# Reshaping a nanobody against an ABM domain-containing protein

The target is an ABM domain-containing protein from Actinomycetes.

Target sequence: MRYLAQAIHYPKPEHRDDLIAAMGRMRAASAAVDGLEEIGGFEDADAGRLVAISVWSSLEAFQAGMAQLGAAIADVPFDEWERQKGSMQVFPQVA

Starting nanobody, numbered sequentially along the chain: EVQLVESGGGLVQAGGSLRLFCAASGFTFRDNIMSWLRQAPGKRREWVALITSGGRIKYADSVKDRFTISRDNAKNTVSLQMNSLKPEDTAIYFCARNDEDEIIRSYWQFAYWGQGTQVTVSS

The predicted pose of the binder on its target:
């Protein structure tokens, strides 16, 4: 069963490009991740937020894949770069 | 309090072997994914290996067939057997954990603990 993961980030204006670069490092590292079917970063400019989307072959693949990908952003100081705490949601595919 | 303490690093000649250990406390060890990361001087941290709570194992391509990760849930330890070491394996090695339930609900649970253990491979 496939799963959609959505992560939302609220960058401070001066750190928007820093967060986009971090998203790029996760995307580059994703080439080596089993069970990851799609990944992309998107911007909701009106709300000043970044949205990361990924599609996974199973919940287990998501759990292990995110543990693996976390290394690419282990140095990111989210507290300093975000104006509010981000979120993550994971949804099973139904159609 | 979560604590992860790495040990077993040292200086070894290329082709040699080392075994790293990570002692864990302050969380329900058996319910966590355990990982090894490494960081060479001047480089970003990279993922090396993981073992899930169910015992499934993954390795980075650069270490596959040379490194073996294992866990002992009775002793709350994870270890990394490193064989056929190369100079490019020189790095500080870090133990890390992720709670499998929390990773579903909160993506910034990528933290790791400990000072790391230095592995130096001379040619």

All structures and outcomes here are computed predictions, with no experimental confirmation.

## 1. I104Y/Y107F

In the binder's CDR3, I104 rests against target L59, Q63 and V90, while Y107 hydrogen-bonds to target H9 and touches F78 and M88. Introducing I104Y/Y107F sharply decreases predicted affinity. Y104 keeps only V90 and F107 has no steady partner, although binder I103 gains target F62. The ring at 104 may unseat the loop, but the two effects cannot be separated.

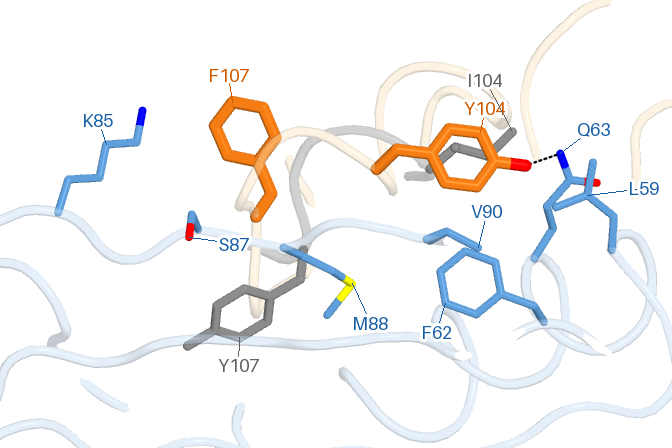
I104Y/Y107F near target L59, Q63, M88 and V90, with old side chains gray, new ones orange and target residues blue. In every panel, a dashed line is a polar contact in that particular model; the text counts only contacts that most of the models share.

## 2. N32S/N98Y/I104S/R105S

Besides I104, this candidate changes N32, which has no stable contact, N98, which touches target A67, and R105, which grazes target M88. The predicted change in binding is a large decrease. Y98 retains A67, and S105 reaches target K85 and bonds to the G86 backbone, but S104 holds nothing and binder I103 loses target M66. The lost hydrophobic packing probably outweighs the new bond.

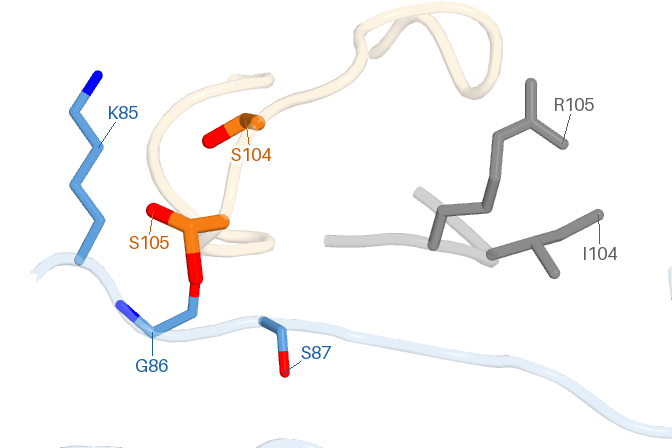
I104S/R105S near target K85, G86 and S87, with the old binder superposed on the new pose.

## 3. D101A/Y107F

Binder D101 has no regular partner, while Y107 bonds to target H9. Relative to the template, still the starting design, predicted binding is about the same. A101 stays free, and F107 lies against target H9 and M88. The hydroxyl therefore seems dispensable here, which points toward I104Y as the trouble in the first candidate.

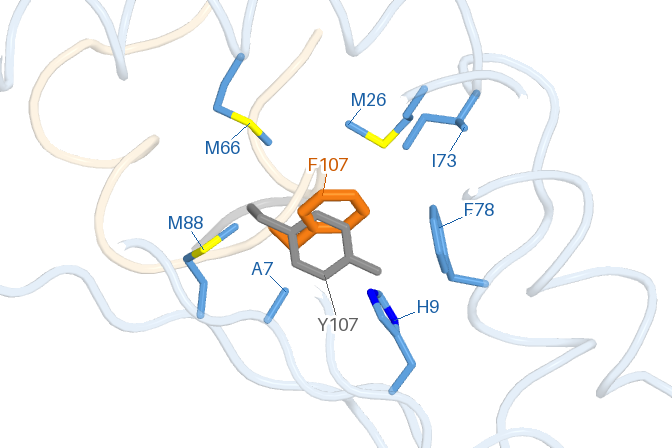
Y107F among target A7, H9, F78 and M88.

## 4. R56I/I104L

R56 in CDR2 forms a salt bridge with target E60, and binder I104 contacts target L59, Q63 and V90. Introduced into this binder, R56I/I104L is an improvement for predicted binding, and it becomes the template. I56 only brushes E60, L104 trades V90 for target F62, and binder Y107 gains a bond to the target G86 backbone. Leucine's shape may suit this hydrophobic patch better, though neither mutation is tested alone.

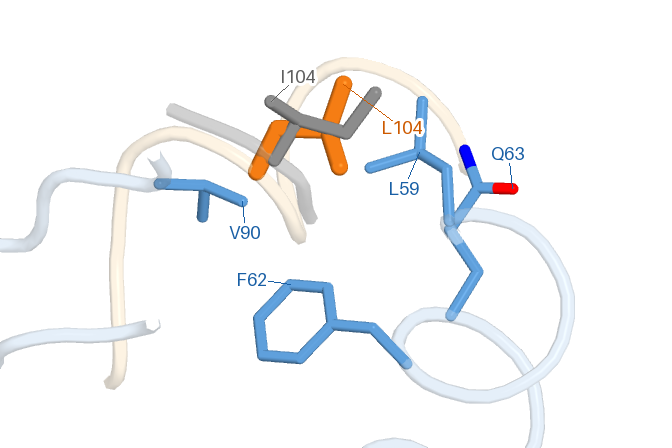
I104L beside target L59, F62, Q63 and V90.

## 5. I103V/R105G

Binder I103 lies along the target helix at Q63, M66 and A67, and R105 skims target M88. I103V/R105G is expected to weaken binding greatly. The pose shifts: V103 moves to target F62 and V90, binder F110 meets target K85, and binder L104 loses L59, F62 and Q63. A shorter side chain and a flexible glycine may together let the loop slip.

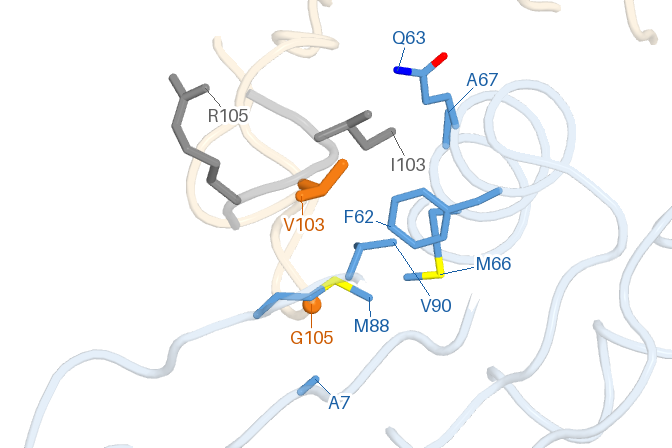
I103V/R105G near target F62, M66, M88 and V90.

## 6. I103V/S106G

The same helix-facing I103 now changes alongside S106, which sits at the edge of target M88. Introducing I103V/S106G strongly lowers computed affinity. V103 touches only target F62, and G106 remains marginal. Valine may be too short to cover the helix, although a glycine again confounds the comparison.

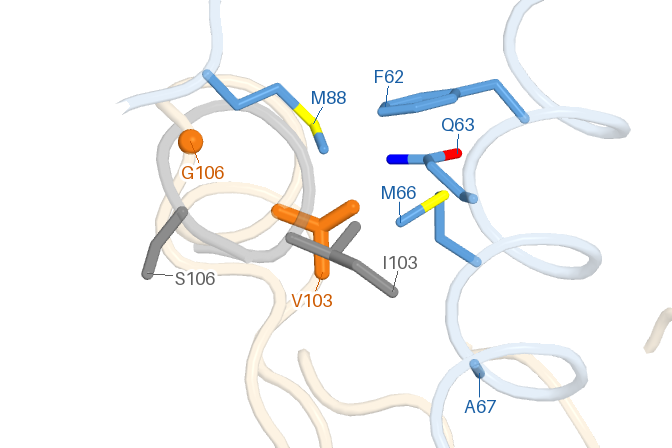
I103V/S106G near target F62, Q63, M66, A67 and M88.

## 7. I103W/S106L/Y107W/W108Y

I103 and S106 change again, together with W108, which touches target G86, and Y107, which nestles among target A7, H9, F78, E82, G86 and S87. The modelled effect on binding is a steep decrease. W107 moves to target M66, G70 and M88, while Y108 takes over its bonds to H9 and E82. W103 meets target F62 and Q63, L106 lies along G86 to M88, and binder L104 loses its helix contacts. The added bulk seems to force CDR3 into another arrangement.

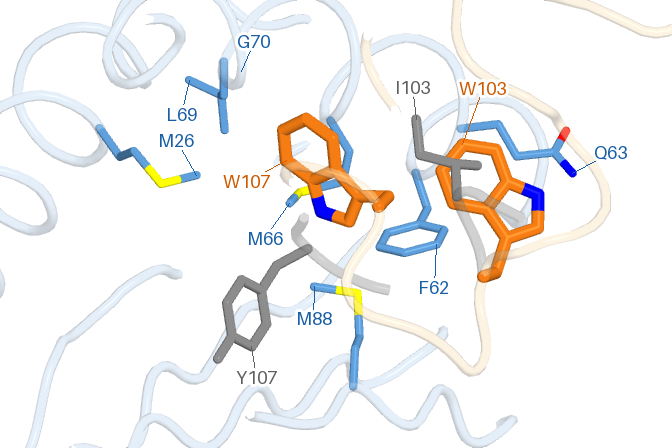
I103W/Y107W near target F62, Q63, M66, G70 and M88.

## 8. N98Y/R105K

Binder N98 touches target A67, and R105 grazes target M88. Against the template, predicted binding deteriorates. K105 stays peripheral and Y98 adds a bond to the A67 backbone, but binder I103 exchanges A67 for target F62. The tyrosine may crowd its neighbor on the helix.

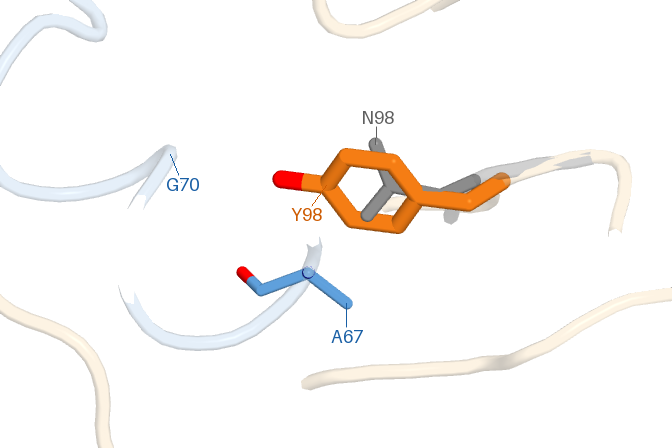
N98Y beside target A67 and G70.

## 9. R30D/I57T/R105Y/Q109N

Binder R30, I57 and Q109 have no lasting contacts, and R105 hardly reaches target M88. Together, these mutations are a major setback for predicted binding. The new residues are just as detached, and binder Y107 loses its bond to the target G86 backbone. The contacts do not explain so large an effect.

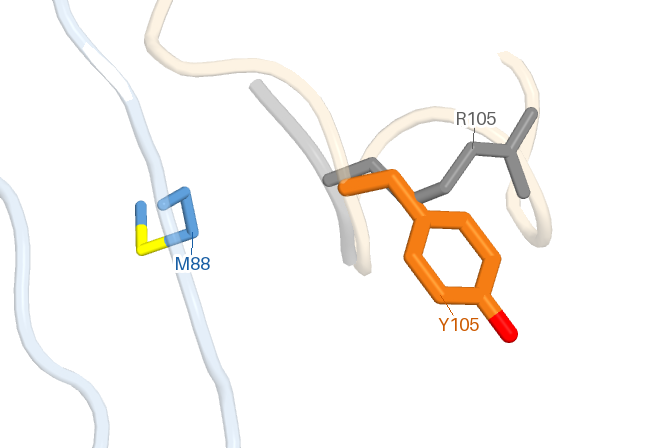
R105Y beside target M88.

## 10. N98T/D101E/Q109P/F110Y

Of these CDR3 residues, only N98 has a steady partner in the template, target A67. The combination is expected to improve binding, and it is carried forward. T98 keeps A67, E101 stays free, and P109 settles on target G70. Y110 covers target A67, G70 and A71, bonding to the backbone of both alanines. Such small residues leave the helix backbone accessible, which plausibly suits tyrosine, and proline may stiffen the loop. No single mutation can take the credit.

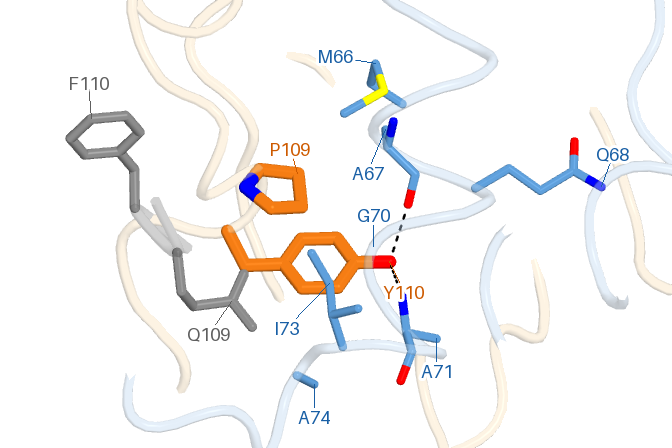
Q109P/F110Y along target M66, A67, G70 and A71.

## 11. L50F/L104H

L50 in CDR2 covers target A64, A67 and Q68, and binder L104 now sits against target L59, F62 and V90. Introducing L50F/L104H decreases predicted affinity. F50 loses A67 and H104 keeps only V90. Binder Y107 and P109 also shed contacts, despite gains outside CDR3. Histidine is probably too polar or the wrong shape for this patch, and F50 may contribute.

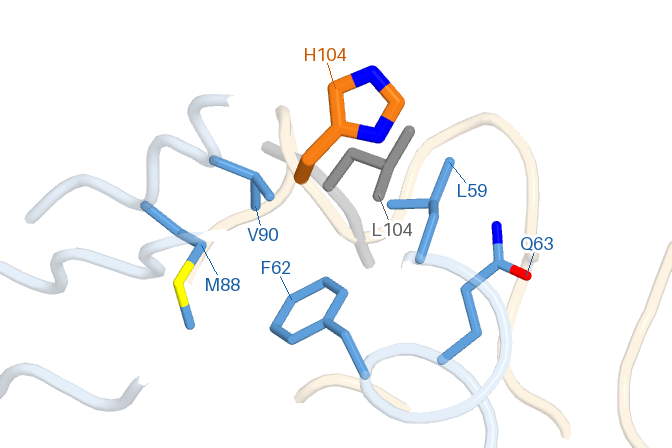
L104H near target L59, F62 and V90.

## 12. S35Y/K58L/R105G/P109N

Binder K58 makes a salt bridge with target D34 and P109 rests on target G70, while S35 and R105 brush target A67 and M88, respectively. The computed change in binding is a large decrease. No reliable pose emerges, so new contacts cannot be read. Crowding at 35, the removed charge or a looser CDR3 could each be responsible.

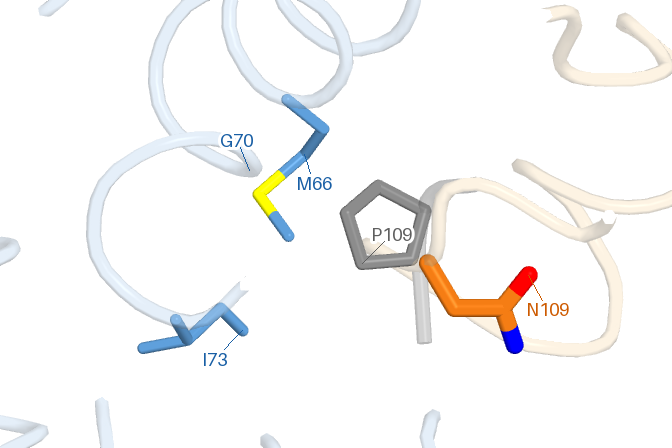
P109N near target M66, G70 and I73, with the variant superposed on the template's pose.

## 13. L104Y/S106R

Binder L104 occupies the patch of target L59, F62 and V90, and S106 skims target M88. Compared with the template, predicted binding deteriorates severely. Y104 keeps those partners and adds a bond to target Q63, while R106 stays marginal. However, binder Y107 loses target A7, and Y110 loses its bond to target A71. Accommodating the larger side chains may strain the rest of the loop.

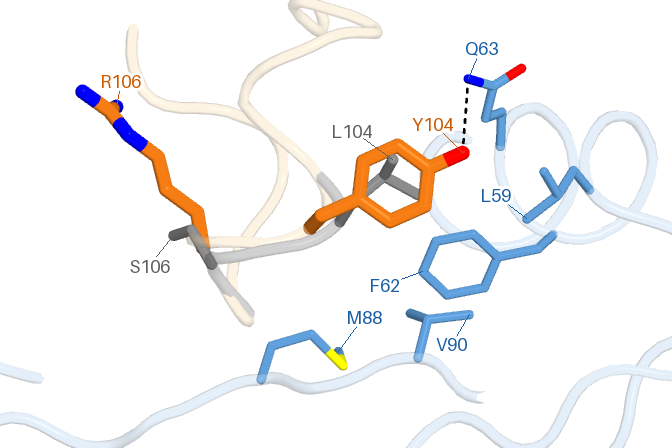
L104Y/S106R near target L59, F62, Q63, M88 and V90.

## 14. W108Q/A111D

Binder W108 leans on target F78, and A111 has no stable contact. In this binder, W108Q/A111D is an improvement for predicted binding and becomes the template. Q108 keeps F78 and D111 stays free. Binder L37 gains target A71 and P109 gains target M66, while E100 and Y110 give up some packing. The contacts offer no clear explanation, though the loop may settle more easily without the bulky indole.

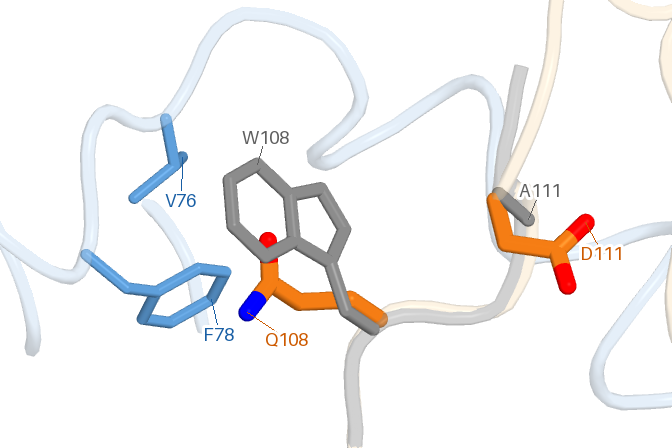
W108Q/A111D near target V76 and F78.

## 15. N32S/R105K

N32 in CDR1 has no regular partner, and binder R105 only grazes target M88. N32S/R105K is expected to leave binding about as it is, and the template stays. S32 and K105 are similarly uninvolved, as seems reasonable for conservative changes at the periphery.

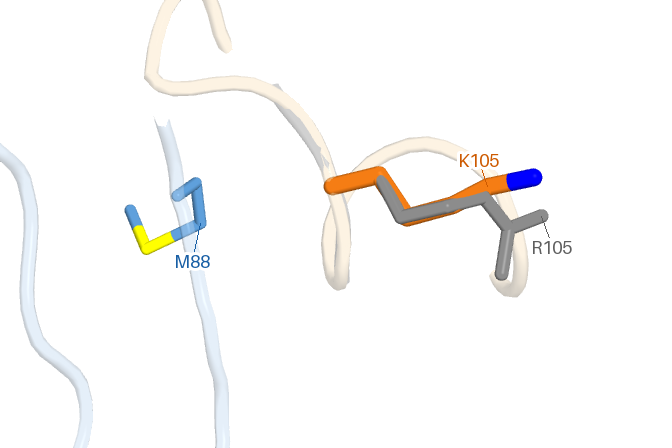
R105K beside target M88.

## 16. T52I/I103D/S106W/Y107W

Binder I103 contacts target F62, Q63 and M66, Y107 fills the site around target H9, F78 and E82, and T52 and S106 brush target A64 and M88. Introducing these mutations greatly reduces modelled affinity. I52 gains target Q63 and A64, but D103 leaves the helix to W106, W107 lies along target K85 to S87, and binder L104 loses target L59 and F62. A charge at a hydrophobic position, combined with two large rings, probably rearranges the loop.

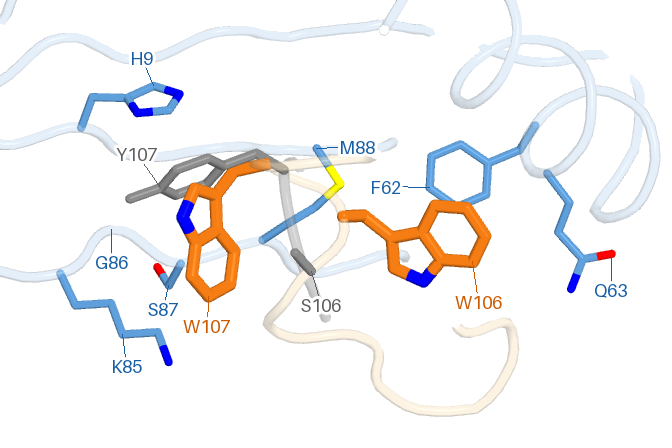
S106W/Y107W near target H9, F62, Q63, G86 and M88.

## 17. S35R/I103V/L104E/Y107D

Binder I103 and L104 flank target F62, Y107 bonds to target E82 and the G86 backbone, and S35 just reaches target A67. The predicted change in binding is a sharp decrease. The complex cannot be placed with confidence. A likely reason is that acidic side chains replace two large packing groups, though the other mutations may add to the loss.

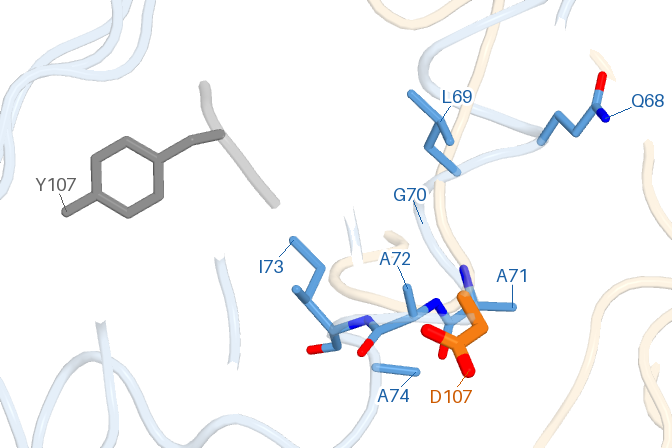
Y107D with target Q68 to A74, with the variant superposed on the template's pose.

## What the target wants

The best design is candidate 14, which carries R56I/N98T/D101E/I104L/W108Q/Q109P/F110Y/A111D. Its interface is modelled confidently, and its predicted binding is far better than that of the start.

Final sequence: EVQLVESGGGLVQAGGSLRLFCAASGFTFRDNIMSWLRQAPGKRREWVALITSGGIIKYADSVKDRFTISRDNAKNTVSLQMNSLKPEDTAIYFCARTDEEEILRSYQPYDYWGQGTQVTVSS

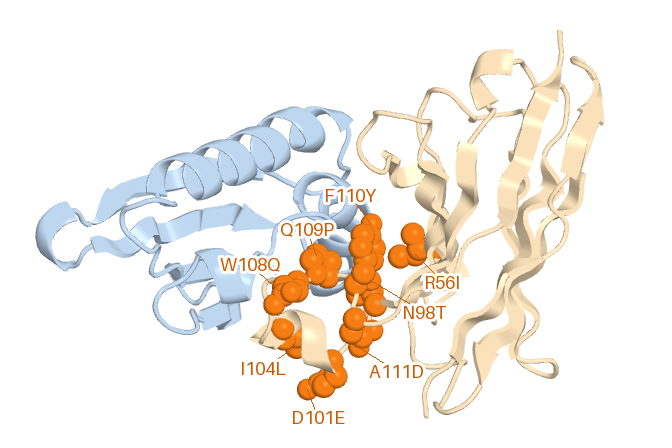
The final complex, with the target pale blue, the binder pale orange and side chains that differ from the start as orange spheres.

The predictions favor a CDR3 that presents medium-sized aliphatic side chains to the target's helical face, with I103 on F62, Q63 and M66, and L104 on L59, F62 and V90. Binder position 107 suits a single aromatic ring beside target H9 and F78. Tyrosine there also bonds to target E82 and G86, although phenylalanine is tolerated in one early candidate. Binder P109 and Y110, which arrive together, fit the small residues around target G70, with T98 on A67 nearby. Glutamine suffices at binder position 108.

Around this core, binder I33, L37, W47, L50 and W113 supply hydrophobic packing, while R44 and K58 form salt bridges with target D75 and D34. The starting salt bridge to target E60 appears dispensable.

The predictions disfavor candidates that shorten, enlarge or charge binder position 103, put aromatic or polar residues at 104, place tryptophan or aspartate at 107, or add glycine at 105 or 106, although all of these lessons come from combined mutations. They favor keeping the CDR3 packing intact over gaining a hydrogen bond at its expense.